KhpA is a small bacterial RNA-binding protein. The sequence used here, which may cover just one domain, is: MKALLETIVRSLVDNPDEVQVNETLGEQSIVLEVKVSPDDMGKVIGKQGRIAKAIRTVVKAAAVKENKKVVVEIV

The binder is an antibody Fv, and it starts as: VH: QVQLQQWGAGLLKPSETLSLTCAVYGGSVSGHYWSWIRQPPGKGLEWIGEIKPGEEPKYNPSLKSRVTMSVDTSKNQFSLKVSSVTAADTAVYFCARESEKYRAPTVWGKGTTVTVSS VL: QSVLTQPPSASGTPGQRVSISCSGSSSDPVFEYVWWYQQLPGTAPKLLIFFNKNRPSGVPDRFSGSKSGTSASLAISGLRSEDEADYYCAAWDDSLDALVFGTGTKVTVL

This is the structural model for those sequences.
């Protein structure tokens, strides 16, 4: 999940070396926290959050295949 | 740097059509979203709509029936028309460019004052 | 259409911290991301904060943004006389495909 999310986000941004994905355990799910350069926030989130929504959909679908629940947070 | 210069008729009678133009300098009108925002005297900002060349414009639902936006790529300009104006359309009208980085209007024109006589 | 409510005014003396709230109405959808604009008298708005907490280049770090649930806040620390302006929050309403501005706050430096 983490590697997939890193790959997607790094391909969208101008500053791939500033992309950080941190995995932590929440109460009932894995939390994947994505940090990017502030200059890249618009490229990851998109207008009205539509790119972020698409990213979450893809990652959640991959997590179901692995029998995991994930939450993606873009900070 | 991108700069915007705007103009249009500043005094209208009720029922006339407001027509404003915004010229883009230091960049191309193509490939970007361009917006119009208005501000009645002593009041807040109201987003009118946005247009990107090659896409259908998007308008504030409260104004949609009276608003038309267009782009002239050969002149590097974009325009706003508001039909059937009333005193409620009296405002300062701003053109602006949306930045892909910020996903919101960031480069603004200086504004055009429009007065609709009562 | 969604409404972003702000206090009509706020004030402080030089050096103080002033905070401005921005909230959706009681039954309106939660906006995930908020922008803040400063409008000095007689000028066009200037972007201060994007995506809740980020500052564009050239905006001083004494301007800060935060968001929790349906409420966002702009804070101005080390208040200066040049901060006397109108401040607007804004958000994209995805259901309307429209940008919505808050009701606006006039900040006065005493």
């Amino acid at each position: 999940m983490k590697a997939l999310l890193e790959t997607i986000v790094r391909s969208l941004v101008d500053n791939p070396d500033e992309v950080q994905v941190n995995e932590t355990l929440g109460e009932q799910s894995i939390v994947l926290e994505v940090k990017v350069s502030p200059d890249d926030m618009g490229k990851v989130i998109g207008k009205q959050g539509r790119i972020a929504k698409a990213i979450r959909t893809v990652v959640k679908a991959a997590a179901v295949k692995e029998n995991k629940k994930v939450v993606v947070e873009i900070v | 740097q991108v700069q915007l210069q705007q103009w249009g008729a500043g005094l209208l009678k009720p029922s006339e059509t407001l027509s404003l133009t915004c010229a883009v300098y230091g960049g191309s009108v193509s490939g970007h979203y361009w917006s119009w925002i208005r501000q009645p005297p002593g009041k807040g900002l109201e987003w009118i709509g946005e247009i990107k060349p090659g896409e259908e414009p998007k308008y504030n639902p409260s104004l949609k029936s009276r608003v038309t936006m267009s782009v002239d790529t050969s002149k590097n300009q974009f325009s706003l028309k508001v039909s059937s104006v009333t005193a409620a359309d009296t405002a300062v009208y701003f053109c602006a460019r949306e930045s892909e980085k910020y996903r919101a209007p960031t480069v603004w024109g200086k504004g055009t004052t429009v007065t609709v006589s009562s | 259409q969604s409404v972003l409510t702000q206090p009509p005014s706020a004030s402080g003396t030089p050096g103080q911290r002033v905070s401005i709230s921005c909230s959706g109405s009681s039954s309106d959808p939660v906006f995930e991301y908020v922008w803040w604009y400063q409008q000095l008298p007689g000028t066009a708005p200037k972007l201060l904060i994007f995506f809740n907490k980020n500052r564009p280049s050239g905006v001083p770090d004494r301007f800060s943004g935060s968001k929790s649930g349906t409420s966002a806040s702009l804070a101005i620390s080390g208040l200066r006389s040049e901060d006397e302006a109108d401040y607007y929050c804004a958000a994209w309403d995805d259901s309307l495909d429209a940008l919505v501005f808050g009701t606006g706050t006039k900040v006065t430096v005493l």

The site on KhpA combines helical residues (Pro38, Asp39, Met41, Gly42, Ile45, Lys53 and Arg56), a loop running from Gly46 through Lys47 to Gln48, and Ile74 and Val75 at the chain's end. Target residues carry no prefix. Antibody residues are marked H: for heavy or L: for light, and numbered sequentially along each chain.

All structures and outcomes here are computed predictions, not measurements. Each variant is built on, and compared with, the best design so far, called the baseline.

What does H:p.Lys58Gln + L:p.Val30Gly do to the starting design?

Result: It comes out ahead in the prediction and becomes the baseline. In CDR-H2, H:Lys58 has no consistent partner, whereas glutamine hydrogen-bonds to Gln48. Neither residue at L:30, in CDR-L1, keeps contact with the target. Elsewhere, L:Lys53 settles against Val75 and L:Asp94 loses its salt bridge to Arg50. The new hydrogen bond plausibly helps, but the two mutations cannot be separated.

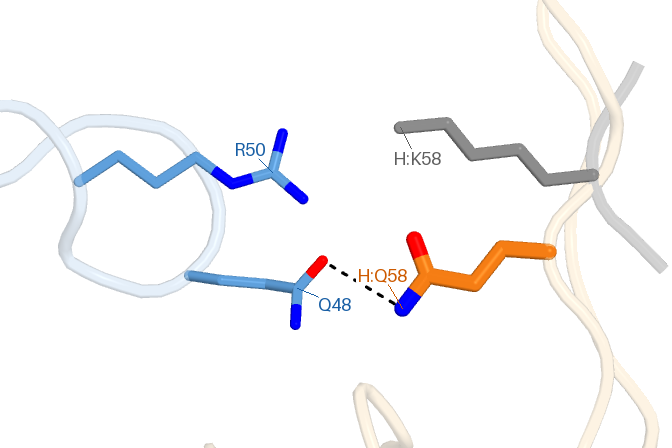
H:p.Lys58Gln near Gln48 and Arg50, with the old side chain gray, the new one orange and target residues blue. Each close-up shows one of several predicted models, with close polar atoms joined by dashes; the description keeps to bonds found in a majority of the models.

How does H:p.Glu100Ala + L:p.Phe51Gly fare?

Result: The calculation disfavors it. L:Phe51, in CDR-L2, lies across Met41, Gly42 and Ile45, a nonpolar patch that glycine hardly reaches. Position H:100, in CDR-H3, only grazes Gly42 either way. Losing the ring is the likelier cost, and extra packing by L:Glu32 and L:Tyr33 does not rescue the variant.

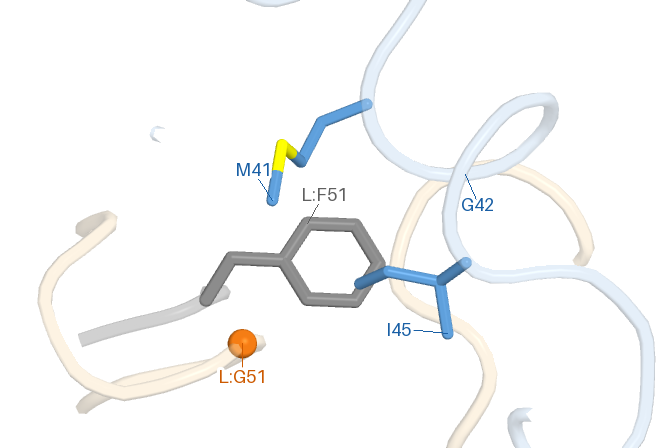
L:p.Phe51Gly beside Met41, Gly42 and Ile45.

What happens with L:p.Phe50Asp?

Result: It falls far behind in the prediction. This framework phenylalanine only brushes Pro38, yet with aspartate the antibody cannot be placed reliably on the target. There are no new contacts to interpret, though a charge here may disturb the nonpolar surroundings of CDR-L2.

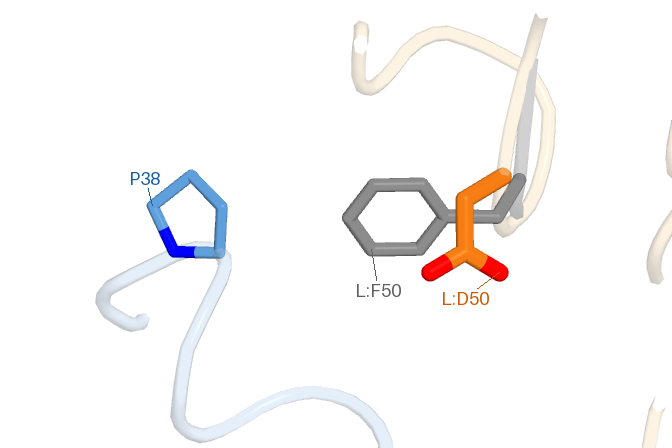
L:p.Phe50Asp near Pro38, with the variant laid onto the earlier design's pose.

Where does H:p.Glu100Asp + L:p.Asn54Met land?

Result: Behind the baseline in the prediction. In CDR-L2, methionine turns a glancing contact with Met41 into packing against both Pro38 and Met41, while the shorter acid at H:100 still just skims Gly42. The contacts do not explain the setback.

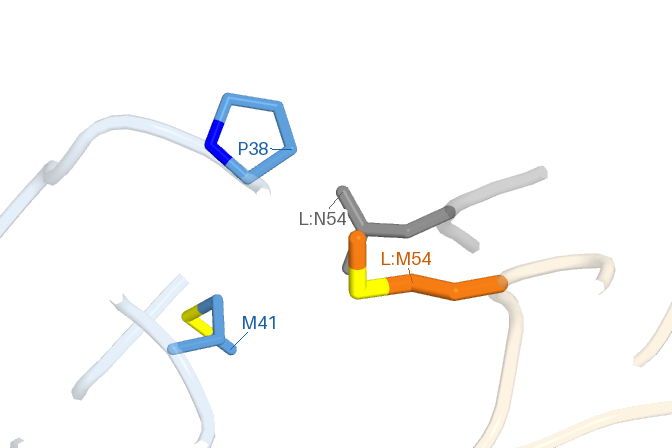
L:p.Asn54Met next to Pro38 and Met41.

What comes of H:p.Arg103Ser + L:p.Asp97Glu?

Result: The prediction is about level, and the baseline stays. H:Arg103, in CDR-H3, hydrogen-bonds to the Gly42 backbone and lies along Gly42, Gly46 and Lys47; serine keeps only a faint touch on Gly42. Either acid at L:97, in CDR-L3, grazes Gln48. L:Phe50 closes on Pro38 as L:Lys53 leaves Val75. For all its contacts, the arginine appears replaceable.

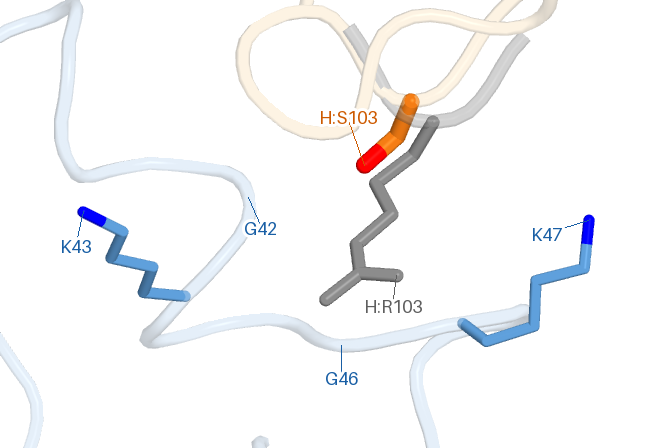
H:p.Arg103Ser with Gly42, Lys43, Gly46 and Lys47.

How does the charge reversal H:p.Lys101Glu turn out?

Result: It is neither favored nor disfavored, and is not kept. This CDR-H3 lysine rests against Asp39 and forms a salt bridge with it, whereas glutamate puts two negative charges close together. A new hydrogen bond from H:Glu50 to Gln48 may compensate, or the bridge may simply contribute little.

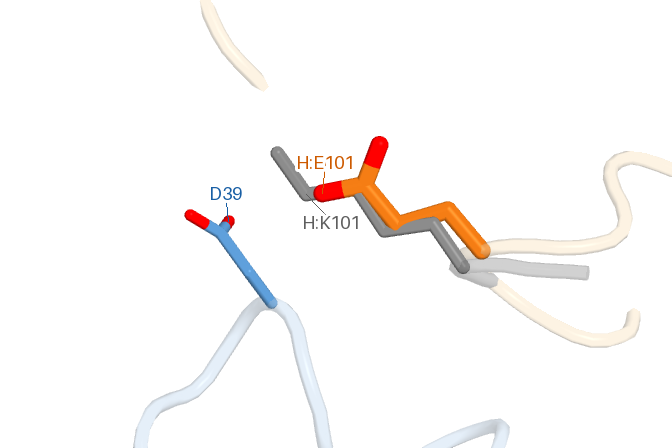
H:p.Lys101Glu beside Asp39.

What is the effect of H:p.Arg103Gln + L:p.Asn54His?

Result: The calculation favors the pair, which is carried forward. H:Gln103 trades arginine's contacts for a hydrogen bond to the Lys47 backbone. L:His54 sits against Pro38, where asparagine only brushed Met41, and L:Lys53 loses its contact with Val75. A neutral amide may suit the neighborhood of positively charged Lys47, and a flat ring can pack well against proline, but either mutation could be responsible.

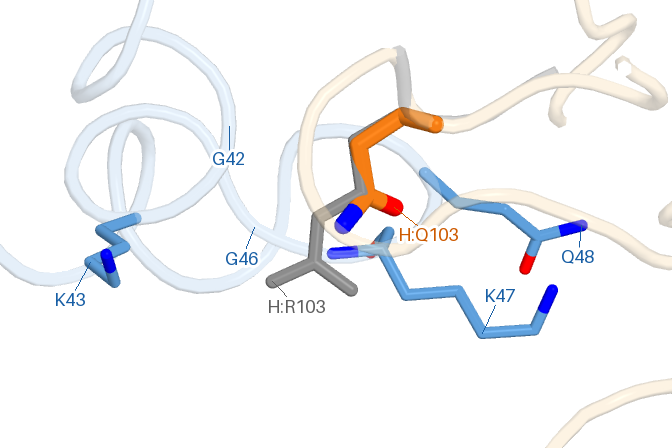
H:p.Arg103Gln among Gly42, Lys43, Gly46, Lys47 and Gln48.

How does L:p.Tyr33Phe + L:p.Asp94Leu compare?

Result: It comes out behind the new baseline. L:Tyr33, in CDR-L1, leans on Ile45 and hydrogen-bonds to the Ile74 backbone. Phenylalanine contacts Ile45 and Ala52 but lacks the hydroxyl for that bond. In CDR-L3, L:Asp94 now forms a salt bridge with the target's Lys53, which leucine exchanges for packing against Gln48 and Arg50. Meanwhile, L:Asp97 pairs with Arg50 and H:Lys101 stops packing against Asp39. Either lost polar link could explain the outcome.

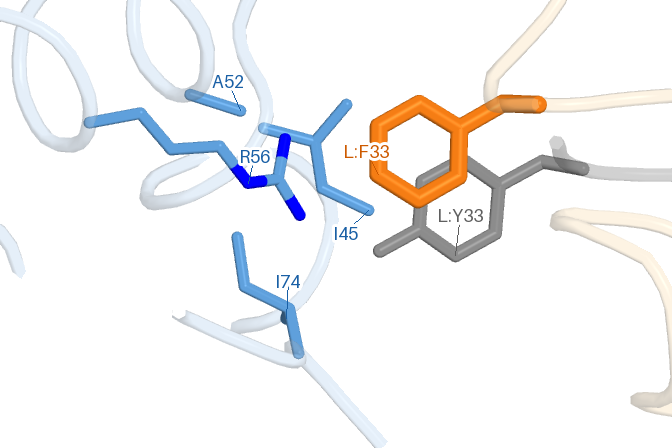
L:p.Tyr33Phe with Ile45, Ala52, Arg56 and Ile74.

What does H:p.Pro53Ala do?

Result: It roughly ties in the prediction, so proline stays. Neither side chain at this CDR-H2 position maintains a target contact.

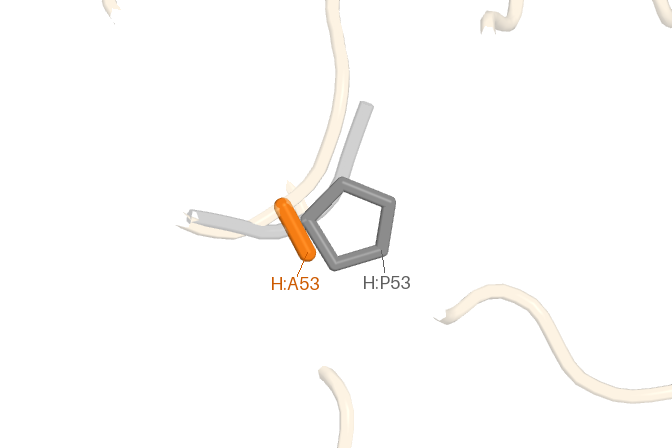
H:p.Pro53Ala, with no target residue close enough to draw.

What happens with L:p.Phe51His + L:p.Asp94Ser?

Result: This variant is disfavored by the calculation. Histidine still meets Met41 and Ile45 but gives up Gly42, and serine drops the Lys53 salt bridge for a slight touch on Gln48. H:Gln103 moves its backbone hydrogen bond from Lys47 to Gly46 and packs against Gly42. A more polar ring may suit the nonpolar patch less well, although the missing bridge could matter too.

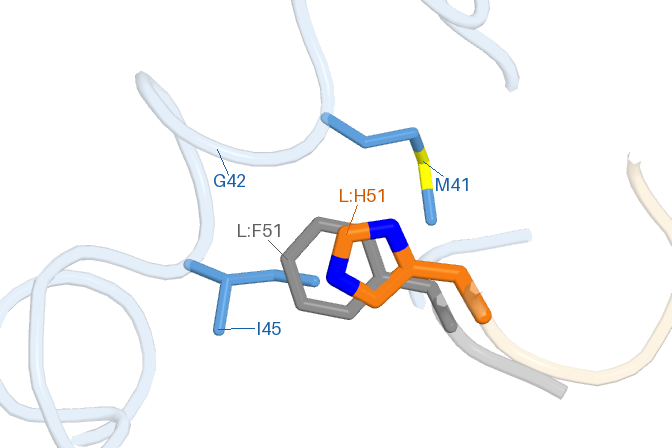
L:p.Phe51His beside Met41, Gly42 and Ile45.

How does L:p.Tyr33Met fare?

Result: It comes out behind in the prediction. Methionine loses both the Ile45 packing and the Ile74 hydrogen bond, and only skims Ala52, Arg56 and Ile74. New contacts from L:His54 to Val75 and L:Asp97 to Arg50 do not make up the difference. This single mutation suggests that tyrosine matters, probably because its rigid ring both packs and positions a hydroxyl.

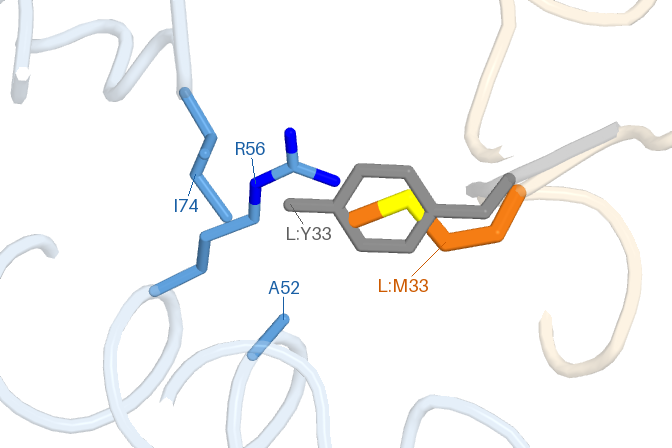
L:p.Tyr33Met near Ala52, Arg56 and Ile74, with the old binder laid onto the new pose.

Where does H:p.Lys101Asn + L:p.Asp97Glu land?

Result: About even with the baseline, which stands. Asparagine replaces the Asp39 salt bridge with light touches on Asp39, Gly42 and Lys43, and L:Glu97 loses aspartate's marginal contact with Gln48. Once again, the Asp39 bridge looks dispensable.

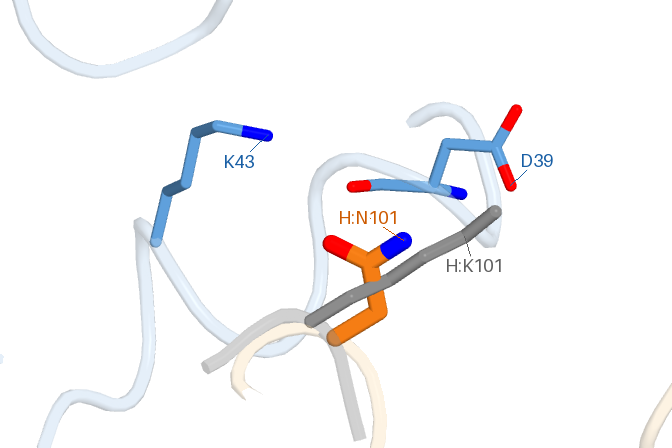
H:p.Lys101Asn near Asp39 and Lys43.

What is the effect of L:p.Leu99Trp?

Result: It is favored by the calculation and joins the baseline. Neither leucine nor tryptophan at this CDR-L3 position has a lasting target contact, so the contacts offer no explanation. The larger ring might brace the binding loops from within the antibody, but that is conjecture.

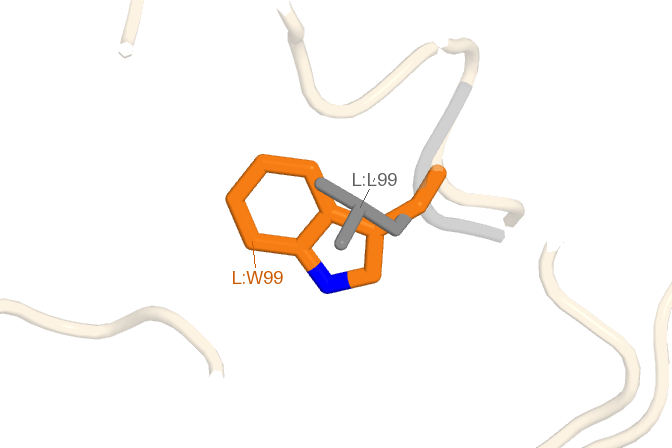
L:p.Leu99Trp, with no target residue near enough to show.

What comes of H:p.Lys101Arg + L:p.His54Leu?

Result: The prediction puts it behind. Arginine keeps the salt bridge to Asp39, though not the packing. Leucine covers Pro38 and Met41 as histidine does, but cannot supply the hydrogen bond that L:His54 makes to the Val75 backbone in this baseline. Since H:101 has tolerated more drastic changes, that lost bond is the likelier cause.

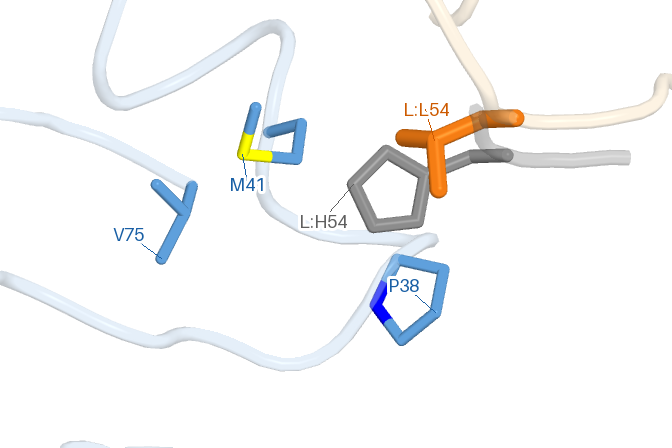
L:p.His54Leu with Pro38, Met41 and Val75.

How does H:p.Pro53Ala + H:p.Glu98Ser turn out?

Result: The calculation strongly disfavors it. H:Glu98, in CDR-H3, forms a salt bridge with Lys47, while serine finds no stable partner. The antibody shifts, so Lys47 also loses H:Glu50 and H:Tyr33, and Gln48 loses H:Gln58. CDR-H3 picks up contacts with Asp39 and Lys43 instead. H:Ala53 again stays clear of the target and was neutral alone on an earlier baseline, which points to the missing glutamate.

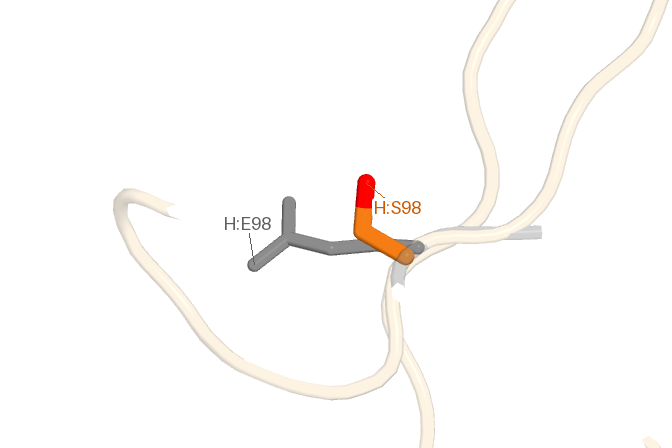
H:p.Glu98Ser, with the old binder laid onto the new pose and no target residue close enough to draw.

How does H:p.Lys101Asn + L:p.Phe51His compare?

Result: It comes out far behind in the prediction. Of the patch that phenylalanine covers, histidine retains only Ile45. H:Asn101 swaps the Asp39 bridge for a hydrogen bond between its own backbone and that of Gly42. The antibody sits differently, with L:Tyr33 leaving Ile45 and Ile74 for Ala52. Both mutations have appeared in other pairs, and only the histidine's pair fell behind, making it the stronger suspect.

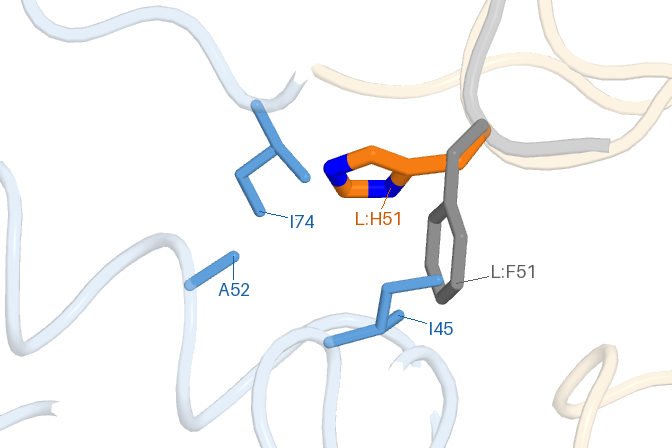
L:p.Phe51His with Ile45, Ala52 and Ile74, the old binder laid onto the new pose.

What does L:p.Phe50Trp do?

Result: It is heavily disfavored by the calculation. Where phenylalanine just brushes Pro38, tryptophan presses against Met41 and Ile45. The antibody moves, gaining some contacts but losing the H:Gln58 bond to Gln48 and the H:Lys101 bridge to Asp39. The bulkier ring probably intrudes on the surface that L:Phe51 occupies.

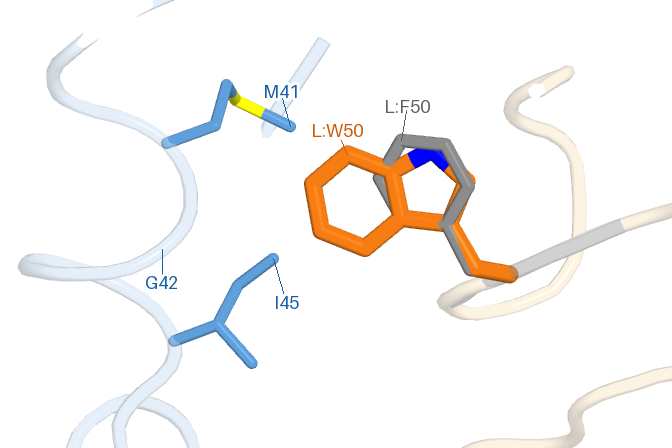
L:p.Phe50Trp near Met41, Gly42 and Ile45, with the old binder laid onto the new pose.

What happens with L:p.Phe50Leu?

Result: The prediction is essentially unchanged, and phenylalanine is retained. Leucine gives up the faint Pro38 contact at no evident cost. Taken with aspartate and tryptophan, this suggests that L:50 needs a moderately sized nonpolar side chain more than a target contact.

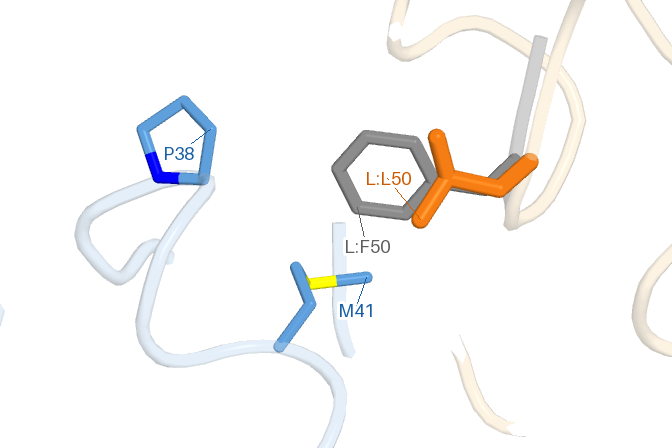
L:p.Phe50Leu near Pro38 and Met41.

The best design overall carries H:p.Lys58Gln + H:p.Arg103Gln + L:p.Val30Gly + L:p.Asn54His + L:p.Leu99Trp. It comes out far ahead of the start, with a confidently predicted interface. Its sequence is: VH: QVQLQQWGAGLLKPSETLSLTCAVYGGSVSGHYWSWIRQPPGKGLEWIGEIKPGEEPQYNPSLKSRVTMSVDTSKNQFSLKVSSVTAADTAVYFCARESEKYQAPTVWGKGTTVTVSS VL: QSVLTQPPSASGTPGQRVSISCSGSSSDPGFEYVWWYQQLPGTAPKLLIFFNKHRPSGVPDRFSGSKSGTSASLAISGLRSEDEADYYCAAWDDSLDAWVFGTGTKVTVL

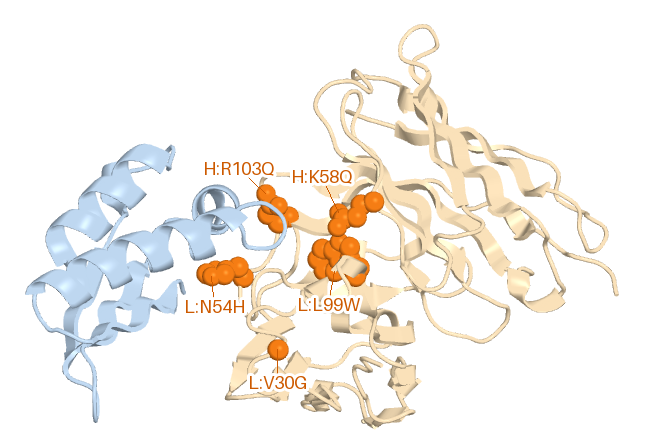
The final complex, with the target pale blue, the binder pale orange and side chains that differ from the start shown as orange spheres.

On KhpA's loop, the predictions favor acids and neutral amides. H:Glu50 and H:Glu98 both pair with Lys47 while H:Tyr33 lies alongside it, and H:Gln103 bonds to its backbone. H:Gln58 and L:Trp92 hold Gln48. Both of the antibody's new glutamines arrived with a second mutation, so their individual value is uncertain. On the adjoining helix, L:Asp94 and L:Glu32 meet the target's Lys53 and Arg56.

On the nonpolar surface, the predictions favor well-fitted rings: L:Phe51 over Met41, Gly42 and Ile45, flanked by L:Tyr33 and L:His54, which combine packing with hydrogen bonds to the backbone of Ile74 and Val75, respectively. In supporting roles, they favor tryptophan at L:99 and accept phenylalanine or leucine at L:50, while H:101 tolerates a range of polar side chains.

The changes to avoid, by these predictions, are an acid or a bulkier ring at L:50, replacing L:Tyr33 and, on the evidence of paired mutations, a smaller or more polar residue at L:51, a purely nonpolar one at L:54, or removing the acid at H:98 or possibly L:94.